# Substitutions in an antibody Fv directed at an Anaerolineae CAP domain-containing protein

The target is a CAP domain-containing protein from Anaerolineae, or possibly one domain of it: MKEDLLILSNWNNTFWKLAASIALALSFFLLHWSWLPITSSLVVQASPALPLSAATLRVSSVVTVYLPLVIKTSSPEEELRLLINAERVSRGLAPLAFDMLLAQAAEAHSQDMIDRDFFDHINPDGLDPGDRLDDVGYVWSNFGETLGAGYTTPEAMLNGWLNSSGHRNILLSSNFTEIGLGYVIGGDYGYYWTAVFATP

The starting binder is an antibody Fv: VH: EVQLVESGGGLVQPGGSLRLSCAASGYTFTDYDINWVRQAPGKGLEWVGWIDPRYGLTTYAADFKRRFTFSLDTSKSTAYLQMNSLRAEDTAVYYCAKDSGGWWDSESGLDVWGQGTLVTVSS VL: DIQMTQSPSSLSASVGDRVTITCSASQDSFKYLNWYQQKPGKAPKVLIYFADKLESGVPSRFSGSGSGTDFTLTISSLQPEDFATYYCQQKYGGLSTFGQGTKVEIK

Predicted complex (target, then binder):
């Protein structure tokens, strides 16, 4: 087995220095927003935990149908998963299935990198991605992780990973069957991505 | 000193095959990707593809995907370009070039080039 | 596939002139664009990588700018040794594409 994936052999952080120049993506995102008013921002993916009450209709006493279903759009995480899977399928690889526990671990790590101002697979507590998977209750036989900061769109993040042979190797590995992604806005680089790949 | 040296160019008939070599020295061969780039006489640069010596991944430009194959001999720090079904338009100087970023770094360019080897496809 | 349009295709300028060369891409590559110089009979040399980073040993009169689809190489004060052809290279999705080249002739 090749051990050279970011996670398995070397958590020493050399990759994070790559992201230092990515901060420029922040200003670019703001400019695009002002010139391209995207009504799809209205399609806040229904926060799955949100009650269906509300603003939508006071439906009232009767729990109502999901009228907003027609306005849902993919989250940045789901868009990136679909783009990664398109790349995999184009090369004859199986698509990666979404897993909620992997996504929880990935989002928590992106948020932690913002909250504690670091960019690393190993957090300030010394925990690696496997430890974080254990913490969310995901039972794994294999895992991988890719990180990005300063990339404002799913397409930009995928492009950055595919242009690096190490990250590309993780994205296109046949060792994983499931994926979870965490995209969080904030911190010094403005936009943080964590992708966690695993096999139960 | 970091060096790349191409060899194996020459005259070949249309439909023929040729294998080019790219011998690398002066750096850790498995840490950096090798790109192949060609230049027809009087023309611009054309990217052929790259190979990742650490993971063995290959990526080809669409025009070469079916006729050209990359390979390696890591014990000799050497990359190979196998060219099959050659055509007159494949006449070019062929370069190998090292990516300056390691397998972990995407913010990089082709910092070391060989001198090139001429392939002439003519009947 | 990515298409790269580099302009102008050639130019003539005097020593000391400010020279700009542009590169436009069909796909948004963020900052994954490099610039190369090639002199006749020689292999290319990288000047600028990741849109605006100067390669070690390259004179500071060379600079790059841009992001997304539109990029510029600038030579702030052209020198006699800058007679060459210049190429941009975009990296997108693990693929690369070179521009058509700009020949710079010194009058």
């Amino acid at each position: 087995m090749k051990e050279d994936l970011l996670i398995l052999s070397n958590w020493n952080n050399t990759f994070w220095k790559l992201a230092a120049s990515i901060a420029l993506a922040l200003s670019f995102f703001l400019l695009h927003w002002s010139w391209l008013p995207i009504t799809s921002s209205l399609v806040v993916q229904a926060s799955p935990a949100l009650p269906l009450s509300a603003a939508t209709l006071r439906v009232s006493s009767v729990v109502t149908v999901y009228l907003p279903l027609v306005i849902k759009t993919s989250s940045p995480e789901e868009e990136l998963r679909l783009l990664i899977n398109a790349e995999r399928v184009s090369r004859g690889l199986a698509p990666l299935a979404f897993d909620m526990l992997l996504a929880q671990a990935a989002e928590a790590h992106s948020q932690d990198m913002i909250d504690r101002d670091f960019f690393d697979h190993i957090n300030p507590d010394g925990l690696d991605p496997g430890d974080r998977l254990d913490d969310v209750g995901y039972v794994w036989s294999n895992f991988g992780e890719t990180l990005g900061a300063g990339y404002t769109t799913p397409e930009a993040m995928l492009n950055g990973w595919l242009n690096s042979s190490g990250h590309r190797n993780i994205l296109l590995s046949s060792n994983f069957t499931e994926i979870g992604l965490g995209y969080v806005i904030g911190g010094d680089y403005g936009y943080y991505w964590t992708a966690v790949f695993a096999t139960p | 000193e970091v060096q790349l040296v191409e060899s194996g160019g020459g005259l070949v008939q249309p439909g023929g095959s040729l294998r080019l070599s790219c011998a690398a020295s002066g750096y850790t061969f498995t840490d950096y990707d090798i790109n192949w780039v060609r230049q027809a006489p009087g023309k611009g640069l054309e990217w052929v593809g790259w190979i990742d010596p650490r993971y063995g991944l290959t990526t080809y430009a669409a025009d070469f995907k079916r006729r050209f194959t990359f390979s390696l001999d890591t014990s000799k720090s050497t990359a190979y370009l196998q060219m099959n079904s050659l055509r007159a338009e494949d006449t070019a100087v062929y370069y190998c070039a090292k990516d300056s970023g390691g397998w972990w770094d995407s913010e990089s360019g082709l910092d070391v080039w060989g001198q090139g080897t001429l392939v002439t496809v003519s009947s | 596939d990515i298409q790269m349009t580099q302009s102008p295709s050639s130019l003539s300028a005097s020593v000391g002139d400010r020279v700009t060369i542009t590169c436009s891409a069909s796909q948004d590559s963020f900052k994954y664009l490099n610039w190369y110089q090639q002199k006749p009979g020689k292999a290319p040399k990288v000047l600028i990588y990741f849109a605006d980073k100067l390669e070690s040993g390259v004179p500071s009169r060379f600079s790059g700018s841009g992001s997304g689809t539109d990029f510029t190489l600038t030579i702030s004060s052209l020198q006699p040794e800058d007679f060459a052809t210049y190429y941009c290279q975009q990296k997108y999705g693990g693929l690369s594409t070179f521009g058509q080249g700009t020949k710079v002739e010194i009058k």

Binder residues are marked HC (heavy chain) or LC (light chain), and residues without a prefix belong to the target. Numbering runs sequentially along each chain and follows no antibody scheme. The structures and binding effects described here, however plausible, are computed predictions and have not been measured.

The starting Fv sits on a polar, mostly helical stretch from N159 to N169, together with the loop residue Y151. CDR-H1 and CDR-H2 cover S165, G166, R168 and N169. CDR-H3 reaches the middle of the site around S164, a loop residue between helical segments, while the light chain covers Y151, N159, G160 and N163. Each design is compared with the working design, the best obtained up to that point.

## Design 1: LC F30Y

LC F30, in CDR-L1, only grazes Y151. Here LC F30Y, which adds a hydroxyl to the ring, is examined. Predicted binding is essentially unaffected by it.

The pose shifts, and the tyrosine finds no lasting contact, so the hydroxyl apparently has nothing useful to pair with. The starting Fv remains the working design.

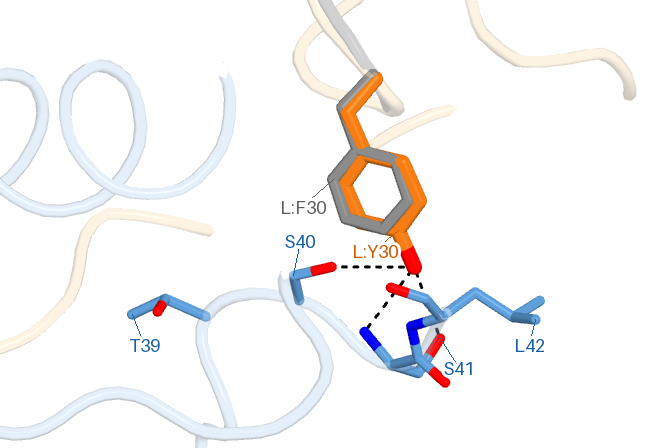
LC F30Y near target T39, S40, S41 and L42, with the old binder laid onto the new pose and the old side chain in gray, the new one in orange and target residues in blue. Here and below, any dashes link polar atoms that lie close in one sampled model; a bond that most other predictions lack is treated as absent in the text.

## Design 2: HC W103L

HC W103, in CDR-H3, hydrogen-bonds through its backbone to S164, S165 and G166 and rests against G166. In this model, HC W103L appears to leave the binder better at binding the target.

In a shifted pose, the leucine keeps the bond to S164, pairs its backbone with those of S165 and G166, and lies against both. HC D52 gains a hydrogen bond to S165 and a salt bridge to R168, and the HC T58 backbone bonds to R91. HC Y55 leaves G166, and the LC K91 backbone loses its bond to N163. A smaller hydrophobic side chain may let the loop settle more closely on the target's main chain. The substitution is carried forward.

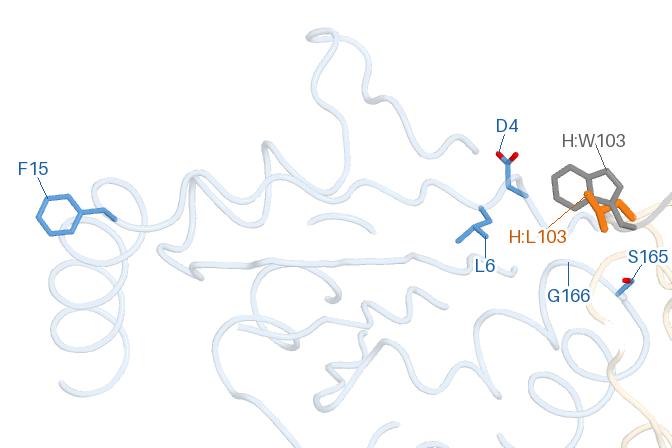
HC W103L with target S165 and G166, as well as D4, L6 and F15.

## Design 3: HC Y55L

HC Y55, in CDR-H2, lies against N169. The HC Y55L variant's predicted affinity probably sinks below that of the working design.

Leucine still touches N169, but the pose moves and CDR-H3 loses the backbone hydrogen bonds from HC L103 to S165 and from HC W104 to S164. A flat ring may suit the asparagine amide better than a branched aliphatic group does. HC Y55 is retained.

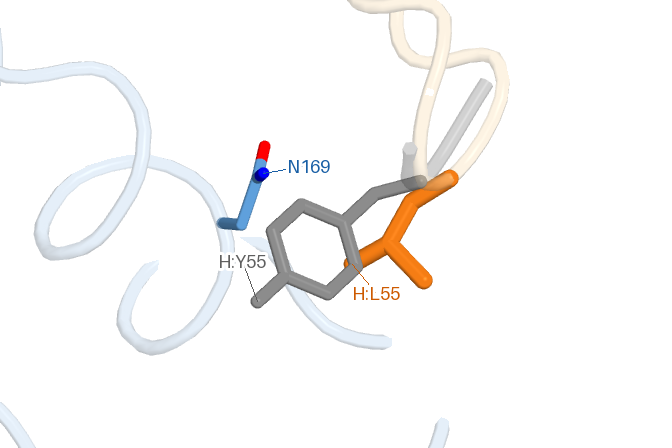
HC Y55L beside target N169, with the old binder laid onto the new pose.

## Design 4: LC Y32L

LC Y32, in CDR-L1, hydrogen-bonds to Y151 and contacts N159, G160 and N163. Here LC Y32L is examined. Modelled binding is diminished by it.

The leucine reaches only N159, and both HC W104 and HC S106 lose interactions with S164. Being shorter and lacking a hydroxyl, leucine probably cannot span the helix surface at G160 or support the neighboring heavy-chain loop as well. The tyrosine stays.

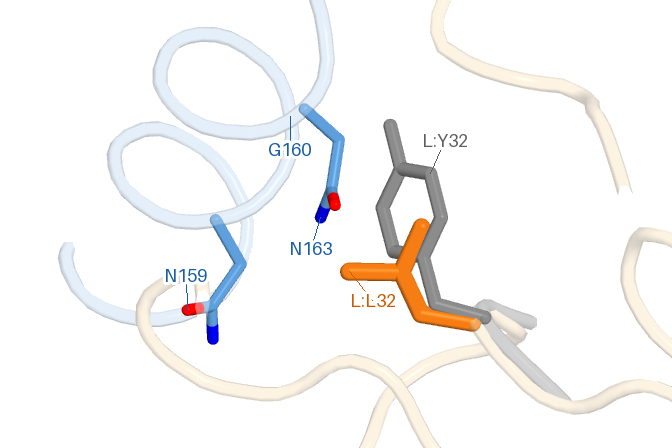
LC Y32L with target N159, G160 and N163, the old binder superimposed on the new pose.

## Design 5: HC D52L

HC D52, in CDR-H2, forms a hydrogen bond with S165 and a salt bridge with R168. In this model, HC D52L appears to leave the binder far worse at binding the target.

No reliable pose emerges, so new contacts cannot be assigned. A likely cause is that a nonpolar group now faces a hydroxyl and a charged guanidinium, both costly to bury without a polar partner. The working design is unchanged.

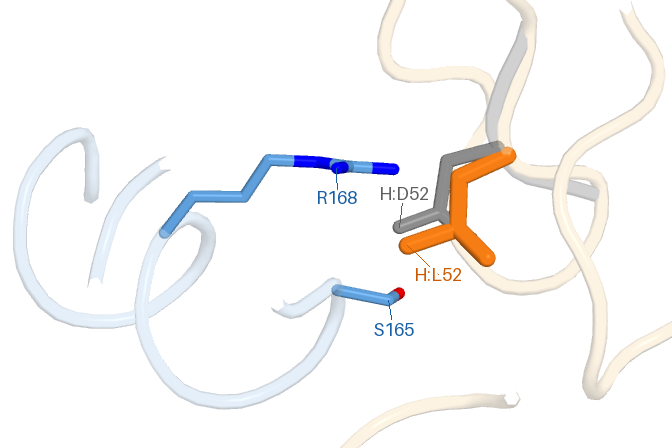
HC D52L laid onto the earlier design's pose, with target S165 and R168.

## Design 6: HC S106Y

HC S106, in CDR-H3, hydrogen-bonds to E3 and sits against N163 and S164. The HC S106Y variant's computed affinity probably falls far below that of the working design.

The variant cannot be placed on the target with confidence. Serine occupies a spot close to the center of the site, where there may be no room for an aromatic ring. The substitution is dropped.

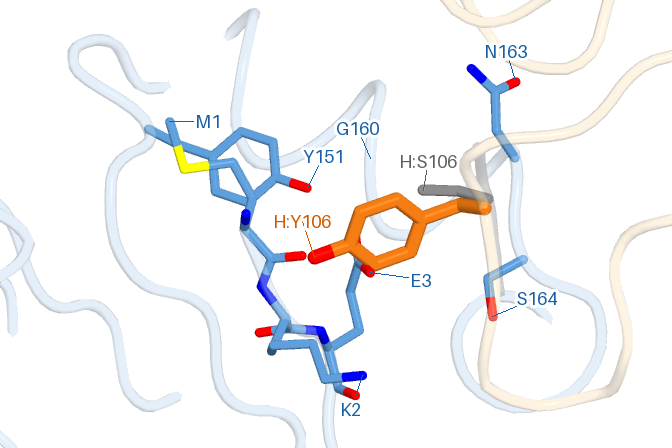
HC S106Y laid onto the earlier design's pose, among target residues including E3, Y151, N163 and S164.

## Design 7: LC G93N

LC G93, in CDR-L3, meets the target through a backbone hydrogen bond to N159. Here LC G93N is examined. Predicted binding is enhanced by it.

The asparagine preserves that bond, adds one from its side chain to the N159 backbone, and nestles against L158 and L162. The gain plausibly comes from covering helix surface that glycine leaves open while giving the new amide a partner. LC G93N joins HC W103L in the working design.

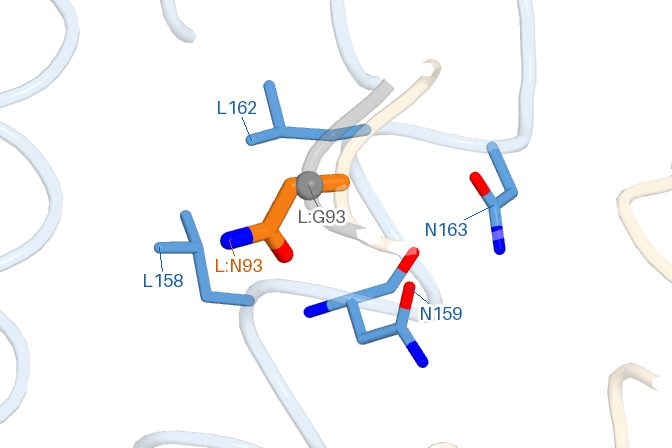
LC G93N with target L158, N159, L162 and N163.

## Design 8: HC Y55L

HC Y55 still rests on N169 in the working design, which now carries LC N93. In this model, HC Y55L appears to leave the binder worse at binding the target.

Leucine keeps the contact with N169, and HC D52 gains a hydrogen bond to the same residue. The contacts therefore do not explain the loss, although the agreement with design 3 suggests a preference for tyrosine itself. HC Y55 is again retained.

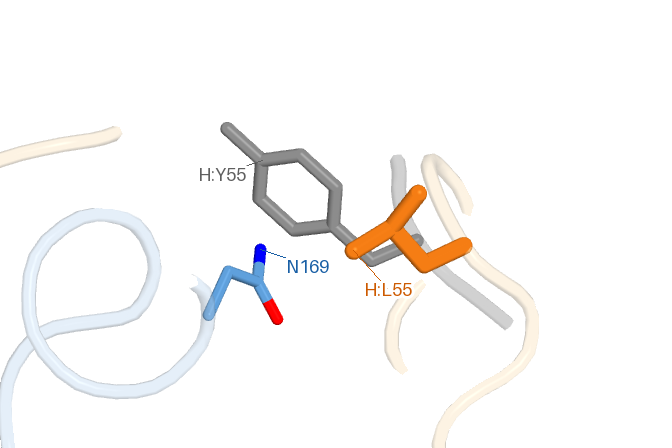
HC Y55L and target N169, the old binder superimposed on the new pose.

## Design 9: HC S106K

HC S106 continues to bond to E3 and to touch N163 and S164. The HC S106K variant's modelled affinity probably sinks below that of the working design.

Lysine stays against N163 and S164, and LC Y92 gains contact with N159. However, the hydrogen bond to E3 disappears, and no salt bridge replaces it despite the opposite charges. The long side chain seems poorly matched to a position that suits a short hydroxyl. Serine is kept.

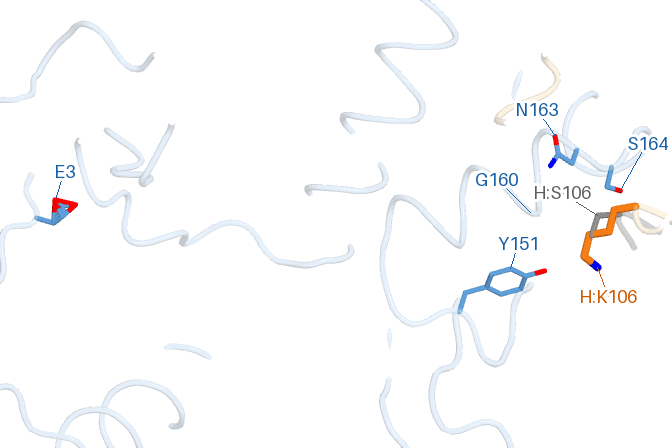
HC S106K with target E3, Y151, G160, N163 and S164.

## Design 10: LC K91S

LC K91, in CDR-L3, leans on N163. Here LC K91S is examined. Predicted binding is greatly diminished by it.

The model yields no dependable pose. Serine removes both a positive charge and most of an aliphatic chain, and this design alone cannot separate the two effects. It is not carried forward.

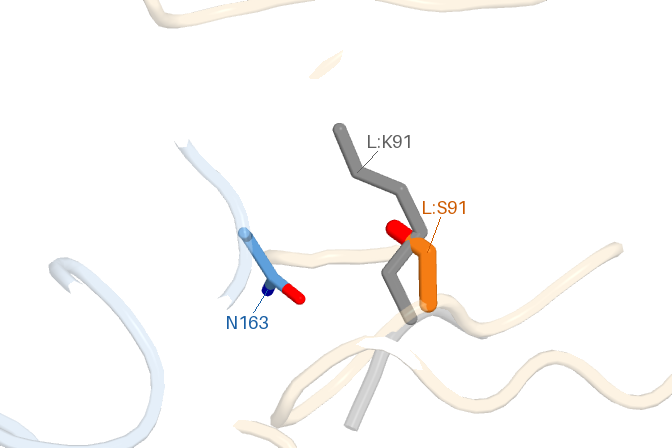
LC K91S laid onto the earlier design's pose, beside target N163.

## Design 11: LC K91V

LC K91V replaces the same lysine, which touches N163, with a short, branched hydrophobic residue. In this model, it appears to leave the binder no better or worse at binding the target.

Valine gives up the N163 contact and bonds through its backbone to N159. The LC G94 backbone loses its bond to N163, while HC L57 comes to touch R91. Since valine is tolerated and serine is not, aliphatic bulk probably matters more here than charge. The working design keeps LC K91.

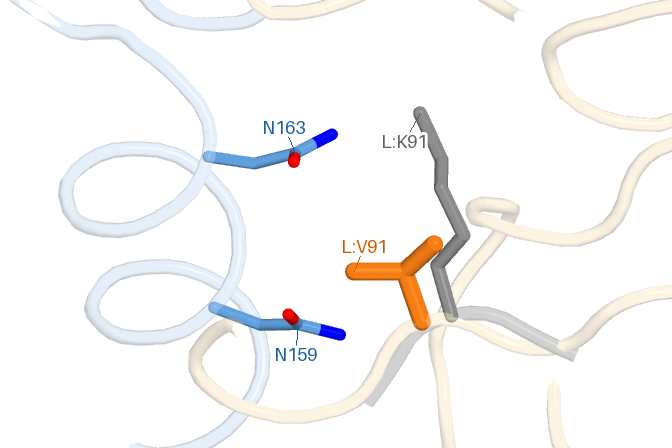
LC K91V with target N159 and N163.

## Design 12: HC S106D

HC S106D puts a carboxylate in place of the serine hydroxyl at the position that contacts E3, N163 and S164. The variant's predicted affinity probably drops far below that of the working design.

The pose changes, and the aspartate touches H167 instead. HC L103 no longer rests on G166, and the LC N93 side chain loses its bond to the N159 backbone. Repulsion from E3 may contribute, but aromatic, basic and acidic replacements all fare worse, which points to limited space as a shared cause. HC S106 stays.

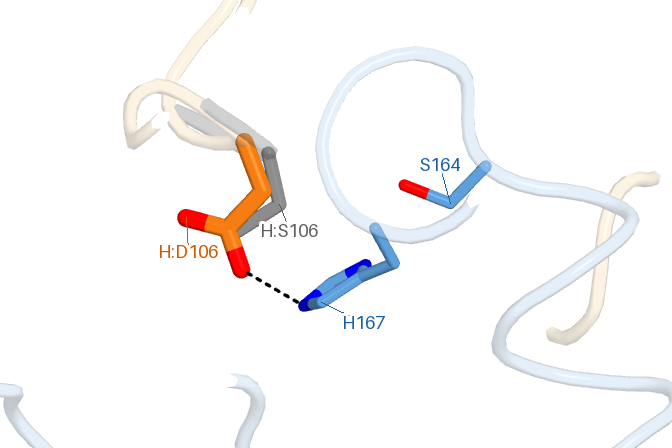
HC S106D with target S164 and H167, the old binder laid onto the new pose.

## Design 13: LC F30D

In the working design, LC F30 lies against M1 and Y151. Here LC F30D is examined. Computed binding is enhanced by it.

The aspartate only brushes A156 and N159, but the pose shifts and the adjacent LC S29 gains a hydrogen bond to N159. HC D52 loses its hydrogen bond to S165 and its salt bridge to R168. The benefit is probably indirect, with a small polar residue letting CDR-L1 settle toward N159, though the contacts account for it only in part. The substitution is carried forward.

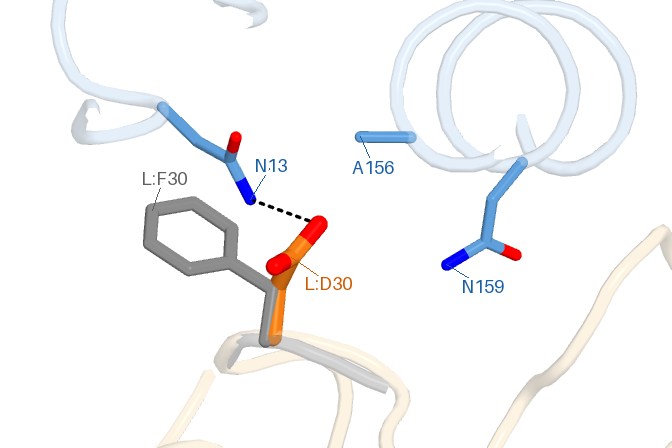
LC F30D with target N13, A156 and N159, the old binder superimposed on the new pose.

## Design 14: LC K31Y

LC K31, in CDR-L1, has no persistent contact with the target. In this model, LC K31Y appears to leave the binder worse at binding the target.

The tyrosine has no lasting contact either. The pose moves, and HC D52 regains its bonds to S165 and R168, so the contacts offer no explanation for the decline. LC K31 is retained.

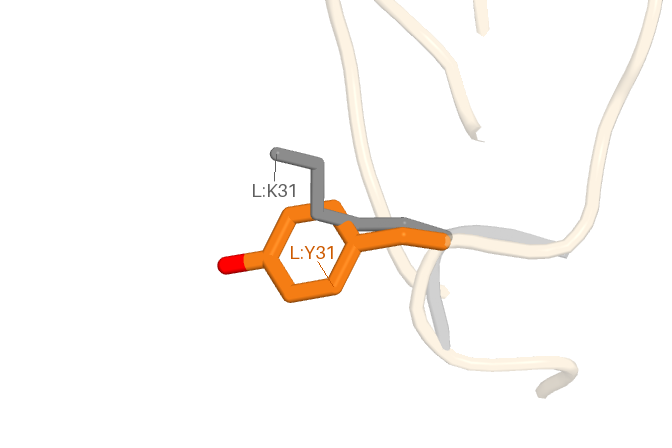
LC K31Y with the old binder laid onto the new pose and no target residue near enough to be drawn.

## The final design

The best design overall is design 13, which combines HC W103L with LC F30D/G93N: VH: EVQLVESGGGLVQPGGSLRLSCAASGYTFTDYDINWVRQAPGKGLEWVGWIDPRYGLTTYAADFKRRFTFSLDTSKSTAYLQMNSLRAEDTAVYYCAKDSGGLWDSESGLDVWGQGTLVTVSS VL: DIQMTQSPSSLSASVGDRVTITCSASQDSDKYLNWYQQKPGKAPKVLIYFADKLESGVPSRFSGSGSGTDFTLTISSLQPEDFATYYCQQKYNGLSTFGQGTKVEIK

It is predicted to bind far better than the starting Fv, and its interface is modelled with confidence.

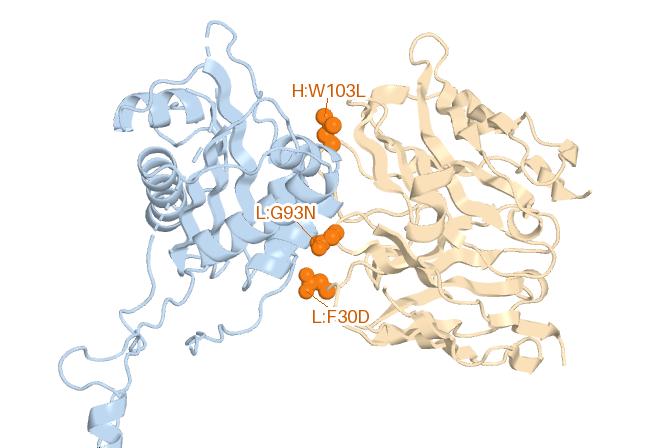
The whole final complex, with the target in pale blue, the binder in pale orange and the side chains of HC W103L and LC F30D/G93N as orange spheres.

## What this target wants from a binder

The predictions favor a close fit along L158 to N169, secured largely by hydrogen bonds involving backbone atoms. At the center, HC L103 bonds to S164 and G166, HC W104 covers G166, and HC S106 sits against N163 and S164. Leucine is preferred to tryptophan at HC 103, and the small serine is preferred to every replacement tried at HC 106.

On the light-chain side, LC S29, LC Y92 and LC N93 gather around N159, while the LC G94 backbone bonds to N163. The favored side chains are an amide at LC 93 that reaches the N159 backbone and L162, tyrosine at LC 32 over G160, and some aliphatic bulk at LC 91. At the edge, aspartate does better than an aromatic ring at LC 30.

At the other end, HC D33 forms a salt bridge with R168, HC W50 and HC L57 flank that arginine, and HC T58 and HC T59 bond to R91, although none of these positions is tested by substitution. The predictions favor tyrosine at HC 55 against N169 and aspartate over leucine at HC 52, even though the HC D52 salt bridge is absent from the final pose.

The predictions weigh most heavily against leucine at HC 52, tyrosine or aspartate at HC 106, and serine at LC 91. They also disfavor lysine at HC 106, leucine in place of HC Y55 or LC Y32, and tyrosine at LC 31, a position that appears to matter without touching the target.